# Designing a minibinder for a YlxR family protein

The target is a YlxR family protein from the Terrabacteria group of bacteria.

Target sequence: MSAGRKTHGRTCIACRQVADKPELVRVVRAVDGFIHIDPSGKVNGRGAYVHPRQQCFDAAIRRRRFDHALKVRLQEDDTDKLLKDFERLKNVIEFDAHKEGDSS

The site combines a helical face, running from K81 to K99, with the strands and loops between A30 and N44. The binder has 72 residues and meets this site mainly through two helices.

Starting design: GKPLSHRDQFRLPMWEFKTTILADRRAHFRRQRGSMSPGDRRAQEANLRNYGRDLDKEEAYLRRQMAAAAAA

The two are predicted to dock like this:
Amino acid sequence: MSAGRKTHGRTCIACRQVADKPELVRVVRAVDGFIHIDPSGKVNGRGAYVHPRQQCFDAAIRRRRFDHALKVRLQEDDTDKLLKDFERLKNVIEFDAHKEGDSS
Amino acid sequence: GKPLSHRDQFRLPMWEFKTTILADRRAHFRRQRGSMSPGDRRAQEANLRNYGRDLDKEEAYLRRQMAAAAAA
């Protein structure tokens, strides 16, 4: 084990697996109570990390993992908003991944 | 005339996503600020302002790149 090198593992609240790279997206409960996706990481508030894939977002909502992690009971409007915004984010992430892997 | 660079092509949809989030954040804060402590209100105002300033800088950069590409 390299004692001087840090891994930046974060645990997905849905699947409980550790990810080594910024494979996770932050969902935040801001100080004004708004629950939203935070791609900047700079929003003040309690955060939770989840893989940006449908399976993990759906599981986190179904099992109330955001409720536990954010110390709040998500309402249907909160979850609808998160899923809608997640769909947009997923498309952006997949666009960037394709460019990195295939562009010449 | 050239399209935007590959890097700038990614920055545009991410900028649009963040702009949508900022609009939603501002709307929610407007509804809630009357019930917030002065300290929390001030902190949220500063965070929203900084977020918006970063997006304004990104918009200006992208507009310059689009104008240069159109002129080429």
């Amino acid at each position: 084990m390299s004692a001087g090198r840090k891994t930046h593992g974060r645990t997905c609240i849905a699947c409980r697996q550790v990810a080594d790279k910024p494979e996770l997206v932050r969902v935040v409960r801001a100080v004004d109570g708004f629950i939203h996706i935070d791609p900047s990481g700079k929003v003040n508030g309690r955060g939770a990390y989840v893989h940006p894939r449908q399976q993990c977002f759906d599981a986190a909502i179904r099992r109330r993992r955001f409720d536990h992690a954010l110390k709040v009971r998500l309402q249907e409007d909160d979850t609808d908003k998160l899923l809608k915004d997640f769909e947009r984010l997923k498309n952006v992430i997949e666009f960037d991944a394709h460019k990195e892997g295939d562009s010449s | 005339g050239k399209p935007l660079s590959h890097r700038d092509q990614f920055r545009l949809p991410m900028w649009e996503f963040k702009t949508t989030i900022l609009a939603d954040r501002r709307a929610h804060f407007r509804r809630q600020r009357g019930s917030m402590s002065p300290g929390d209100r001030r902190a949220q105002e500063a965070n929203l302002r900084n977020y918006g300033r970063d997006l304004d800088k990104e918009e200006a950069y992208l507009r310059r790149q689009m104008a240069a590409a159109a002129a080429a």

The structures and the effects of sequence changes are inferred from computer predictions, not measured. Each round is compared with the working design, the best so far, and its replacements are carried forward only where stated.

## Round 1: D24I and R25M

With D24I and R25M, the binder ranks about the same. In helix 1, I24 still touches target F34 but gives up a salt bridge to target K81, while removing a negative charge near target D85. M25 keeps the packing on target F34 and H36 and adds V43. Gains and losses may cancel.

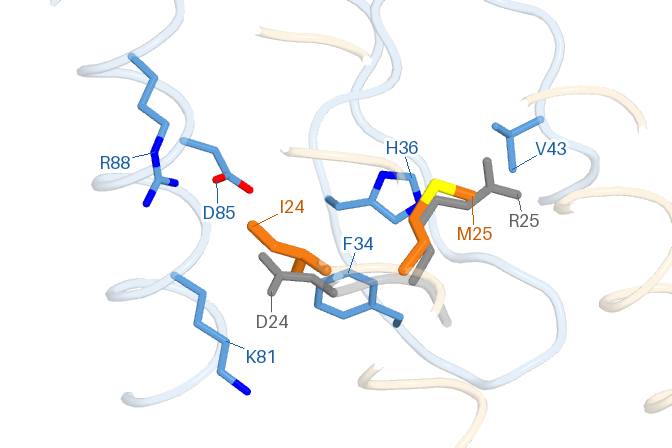
D24I and R25M near target F34, H36, V43 and K81, with old side chains gray, new ones orange and target residues blue. Throughout, dashed lines are the polar contacts of just the one model drawn; some don't hold up in repeat predictions, and the text doesn't count them.

## Round 2: E16F and M36P

E16F with M36P is predicted to bind worse. Binder E16 only grazes target R88, and phenylalanine finds no lasting partner there. In the binder's loop, proline loses methionine's contact with target D32 and may also constrain the backbone.

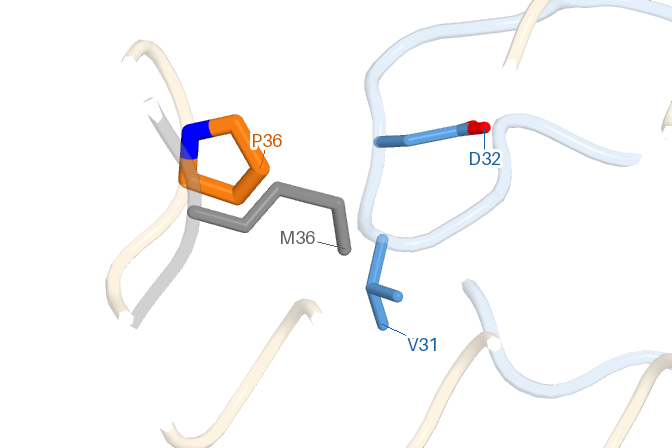
M36P beside target V31 and D32.

## Round 3: Q32E and N47V

The modelled interface deteriorates with Q32E and N47V. Binder Q32 and N47 only brush target D32 and N44, respectively, and both replacements lose even that. Binder I21 also leaves target D85, and binder M36 leaves target D32, so the cost may be indirect.

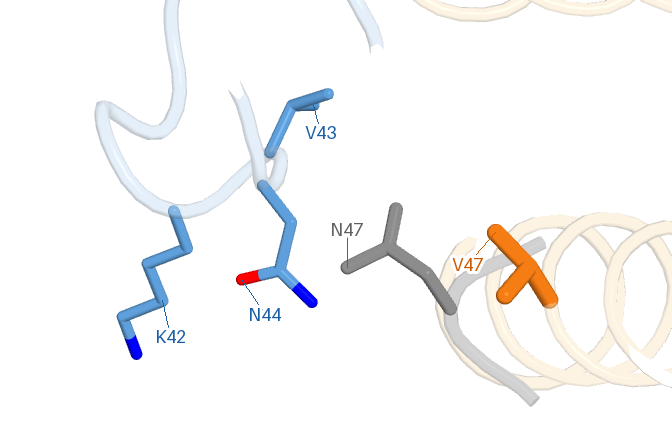
N47V beside target K42, V43 and N44.

## Round 4: K18M and M36G

Together, K18M and M36G are predicted to destabilize the complex greatly. M18 rests on target P39 just as lysine does, but glycine has no side chain to lay against target D32. That loss and a looser binder loop are the likelier causes.

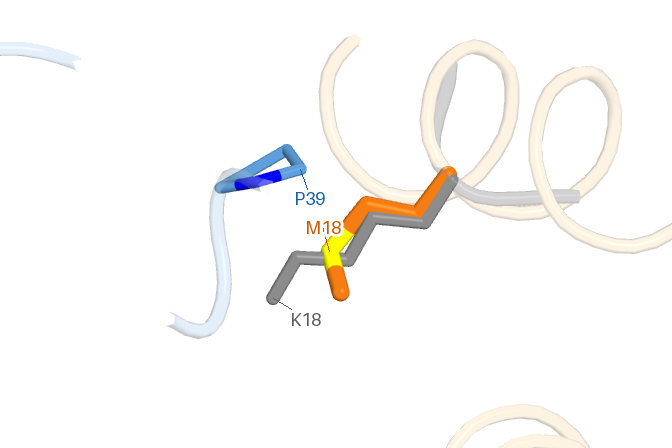
K18M beside target P39.

## Round 5: F17E and Q32N

F17E with Q32N ranks far worse. Binder F17 sits centrally, against target I37, P39, D85, R88 and L89. Glutamate keeps only R88, and its new salt bridge there apparently cannot make up for the buried ring. Binder N32 loses only a faint contact with target D32.

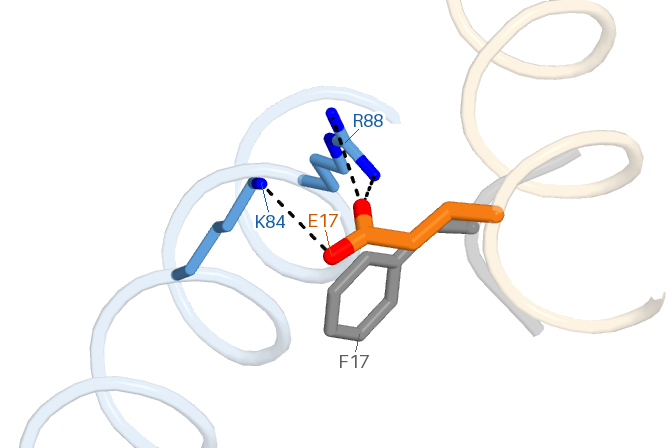
F17E near target K84 and R88, with the old binder laid onto the new pose.

## Round 6: Q9F and Q44N

The binder carrying Q9F and Q44N is predicted to bind worse. F9 makes fuller contact with target F95 and K99 than glutamine does. Binder N44 stays against target V31 and D32 and adds a hydrogen bond to D32. These apparent gains do not explain the result.

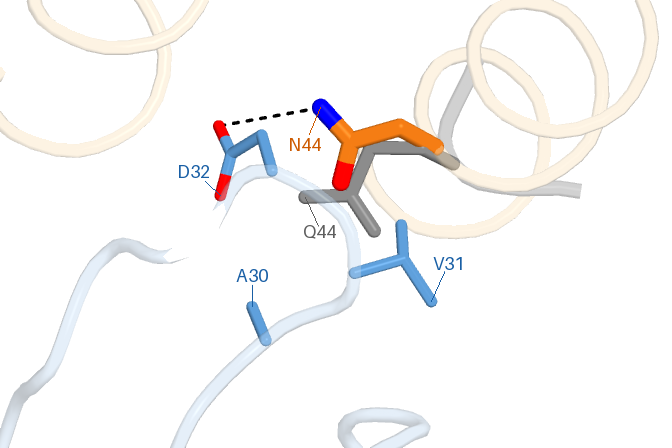
Q44N beside target A30, V31 and D32.

## Round 7: M36F and D40K

After M36F and D40K, the modelled interface deteriorates. Binder F36 still touches target D32, while binder K40 loses a marginal contact with target V31. A rigid ring may fit the loop less well than methionine, but the charge reversal in helix 2 could equally be responsible.

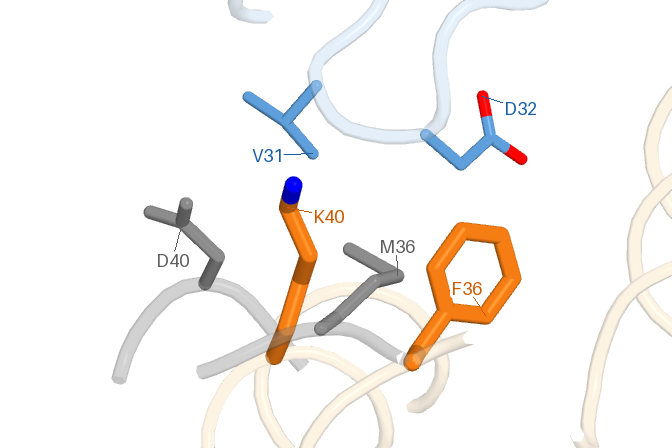
M36F and D40K near target V31 and D32.

## Round 8: F10Y and Y51W

F10Y and Y51W are predicted to destabilize the complex. Binder Y10 keeps phenylalanine's contacts with target V92 and D96, and binder W51 trades a glancing touch on target S40 for one on H36. The contacts offer no clear reason for the decline.

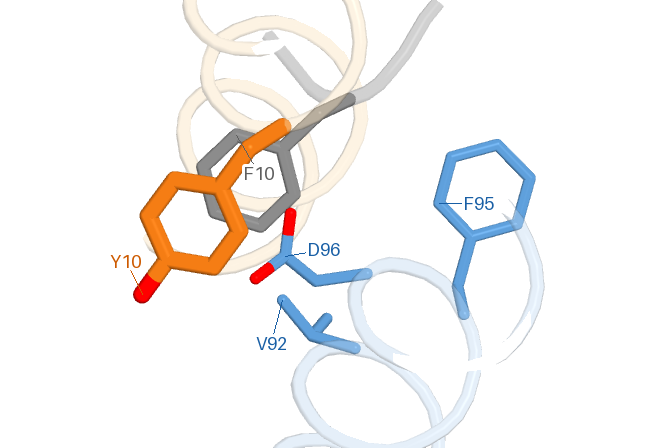
F10Y beside target V92, F95 and D96.

## Round 9: D24N and R25N

With D24N and R25N, the design ranks worse. Binder N24 loses the salt bridge to target K81, while binder N25 stays on target F34 and H36 and hydrogen-bonds to H36. The bridge is also lost in round 1, at no net cost, so the larger nonpolar side chains used there may suit this surface better.

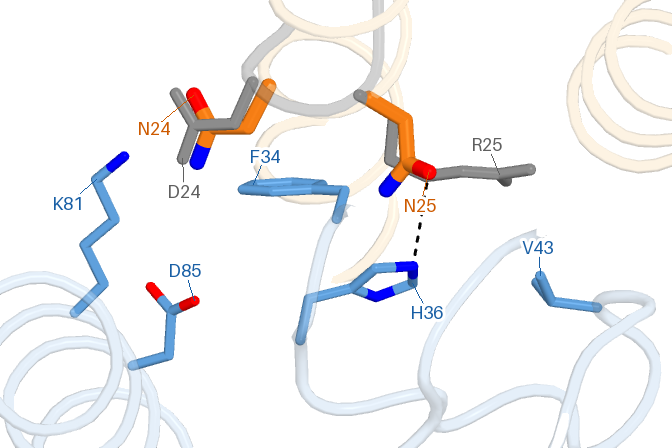
D24N and R25N near target F34, H36 and K81.

## Round 10: N47L and D54Q

N47L with D54Q is predicted to bind far worse. Leucine loses the light touch on target N44, position 54 has no lasting target contact either way, and binder M36 leaves target D32. This hardly explains so large a drop, though the similar pattern in round 3 suggests that position 47 prefers a polar side chain.

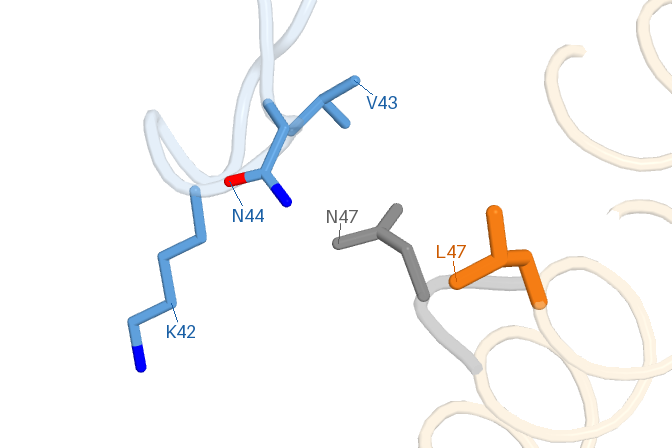
N47L beside target K42, V43 and N44.

## Round 11: F10K and A43E

The modelled interface improves with F10K and A43E. Binder K10 gives up target V92 but stays on D96, whose negative charge may suit lysine. In helix 2, E43 hydrogen-bonds to target N44, which alanine does not reach. Either could account for the gain, and both enter the working design.

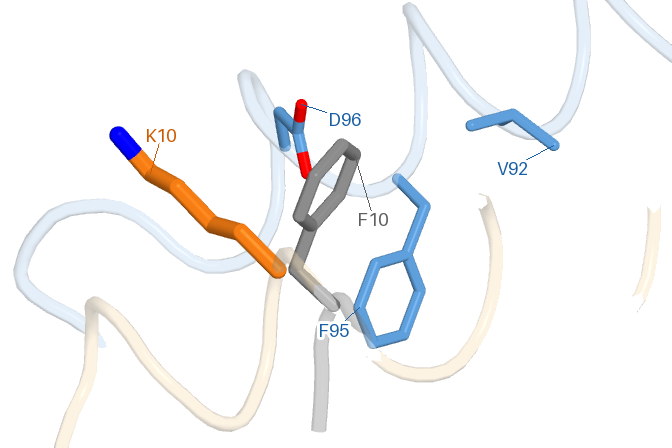
F10K beside target V92, F95 and D96.

## Round 12: K18M and R25M

K18M and R25M are predicted to stabilize the complex, and both are kept. Binder M18 extends from target P39 to S40, while M25 holds arginine's contacts with target F34, H36 and V43. Uncharged, flexible side chains plausibly suit these largely nonpolar patches. Binder E43 shifts from target N44 to V31, and binder N47 moves its hydrogen bond from the backbone of target K42 to that of N44. The result also points to M36G as the likelier problem in round 4.

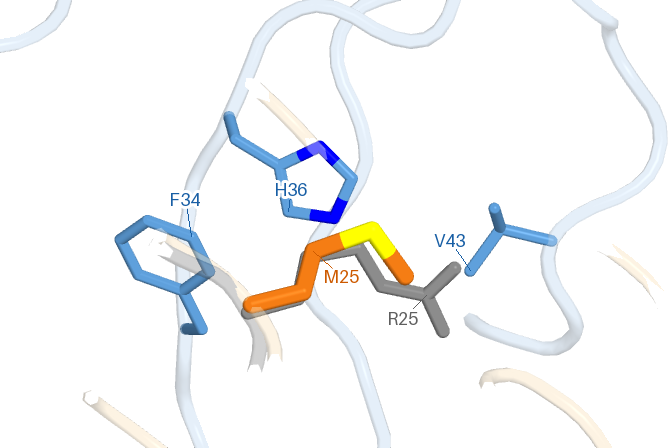
R25M beside target F34, H36 and V43.

## Round 13: E16R and M18F

E16R with M18F ranks worse. Position 16 has no lasting target contact before or after. Binder F18 keeps target P39 but loses S40, while binder M14 and I21 leave target P39 and H36, respectively. The bulky ring may disturb its neighbours.

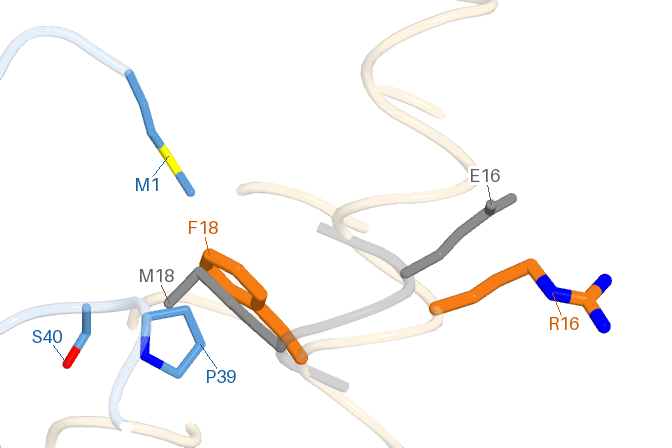
M18F and E16R near target P39 and S40.

## Round 14: F17W and E43M

With F17W and E43M, the binder is predicted to bind worse. W17 touches the same target residues as phenylalanine, but binder P13 loses target V92 and binder T20 loses target R88, suggesting that the larger ring nudges helix 1 aside. Binder M43 keeps target V31 and adds N44, but removes a charge that may matter.

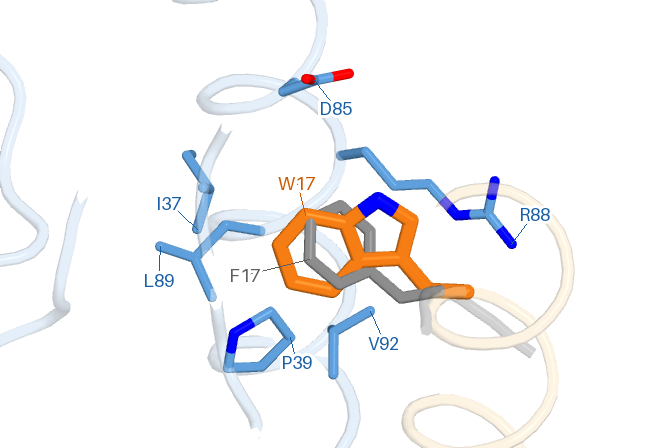
F17W among target I37, P39, D85, R88 and L89.

## Round 15: K10Q and Q32E

K10Q and Q32E leave the modelled interface essentially unchanged. In the working design, binder K10 forms a salt bridge with target D96; glutamine substitutes a hydrogen bond, so a polar partner may be enough. Binder E32 only skims target D32, as glutamine does, which makes N47V the stronger suspect in round 3.

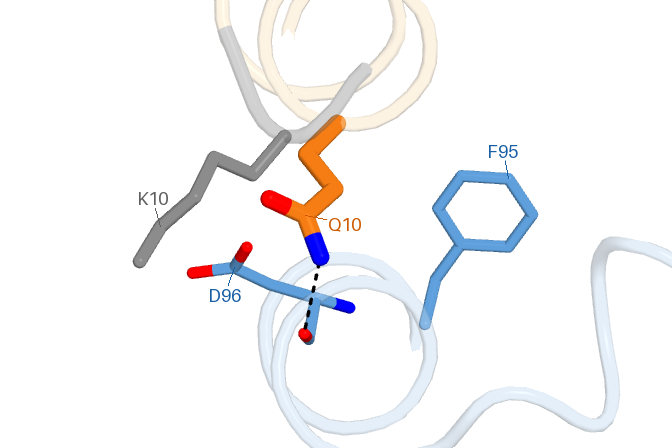
K10Q beside target F95 and D96.

## Round 16: F17Q and H28E

F17Q and H28E are predicted to destabilize the complex severely. Binder Q17 hydrogen-bonds to the backbone of target D85 but abandons I37 and P39. Binder E28 keeps target F34, yet loses histidine's hydrogen bond to target D32 and its contact with G33. Both the missing ring and an acid placed near target D32 probably hurt.

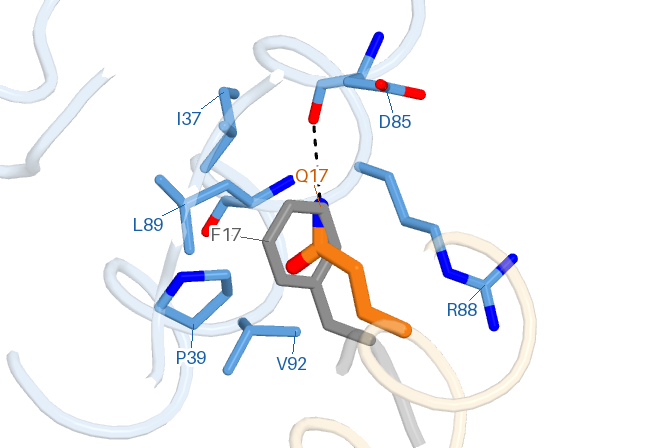
F17Q among target I37, P39, D85, R88 and L89.

## Round 17: P13L and T20D

The design with P13L and T20D ranks better, and both are kept. Binder L13 lies on target V92 and F95 as proline does, but leucine generally suits a helix better. Binder D20 turns threonine's hydrogen bond to target R88 into a salt bridge. Their contributions cannot be separated.

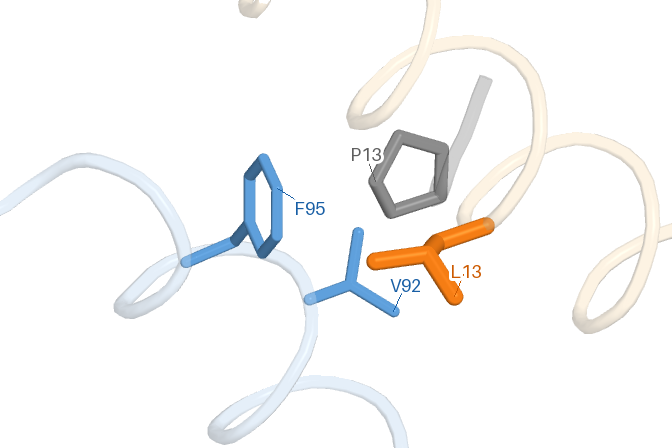
P13L beside target V92 and F95.

## The final design

The best design carries F10K, P13L, K18M, T20D, R25M and A43E. It ranks far better than the start, and its interface is predicted with confidence.

Final sequence: GKPLSHRDQKRLLMWEFMTDILADMRAHFRRQRGSMSPGDRREQEANLRNYGRDLDKEEAYLRRQMAAAAAA

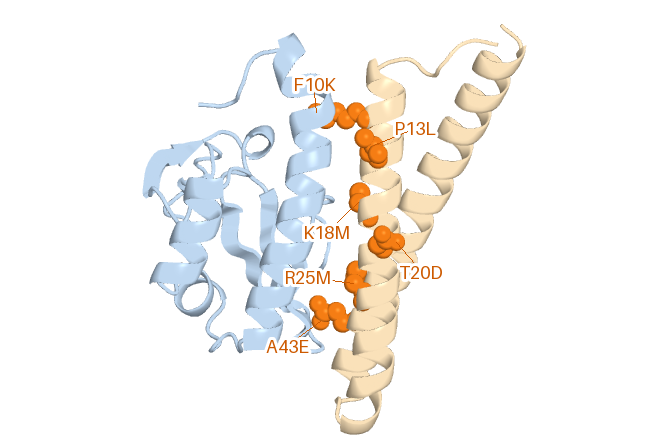
The final complex, with the target pale blue, the binder pale orange and side chains that differ from the start as orange spheres.

## What this target wants

The predictions favor a long helix centred on binder F17, which sits between target I37, P39 and L89. Binder L13, M14, M18, I21 and M25 extend this nonpolar stripe from target V92 and F95 across to F34 and H36.

Polar side chains are favored around the stripe: binder D20 and D24 pair with target R88 and K81, H28 with target D32, and N47 with the backbone of target N44. Binder position 10 accepts lysine or glutamine near target D96, although in the final model K10 lies against target V92, I93 and F95. Binder M36, E43 and Q44 cover the target loop around V31.

Because replacements come in pairs, the cautions are inferences. The predictions disfavor polar residues or tryptophan at binder position 17, phenylalanine at 18, asparagines at 24 and 25, valine or leucine at 47, and glycine, proline or phenylalanine in place of binder M36.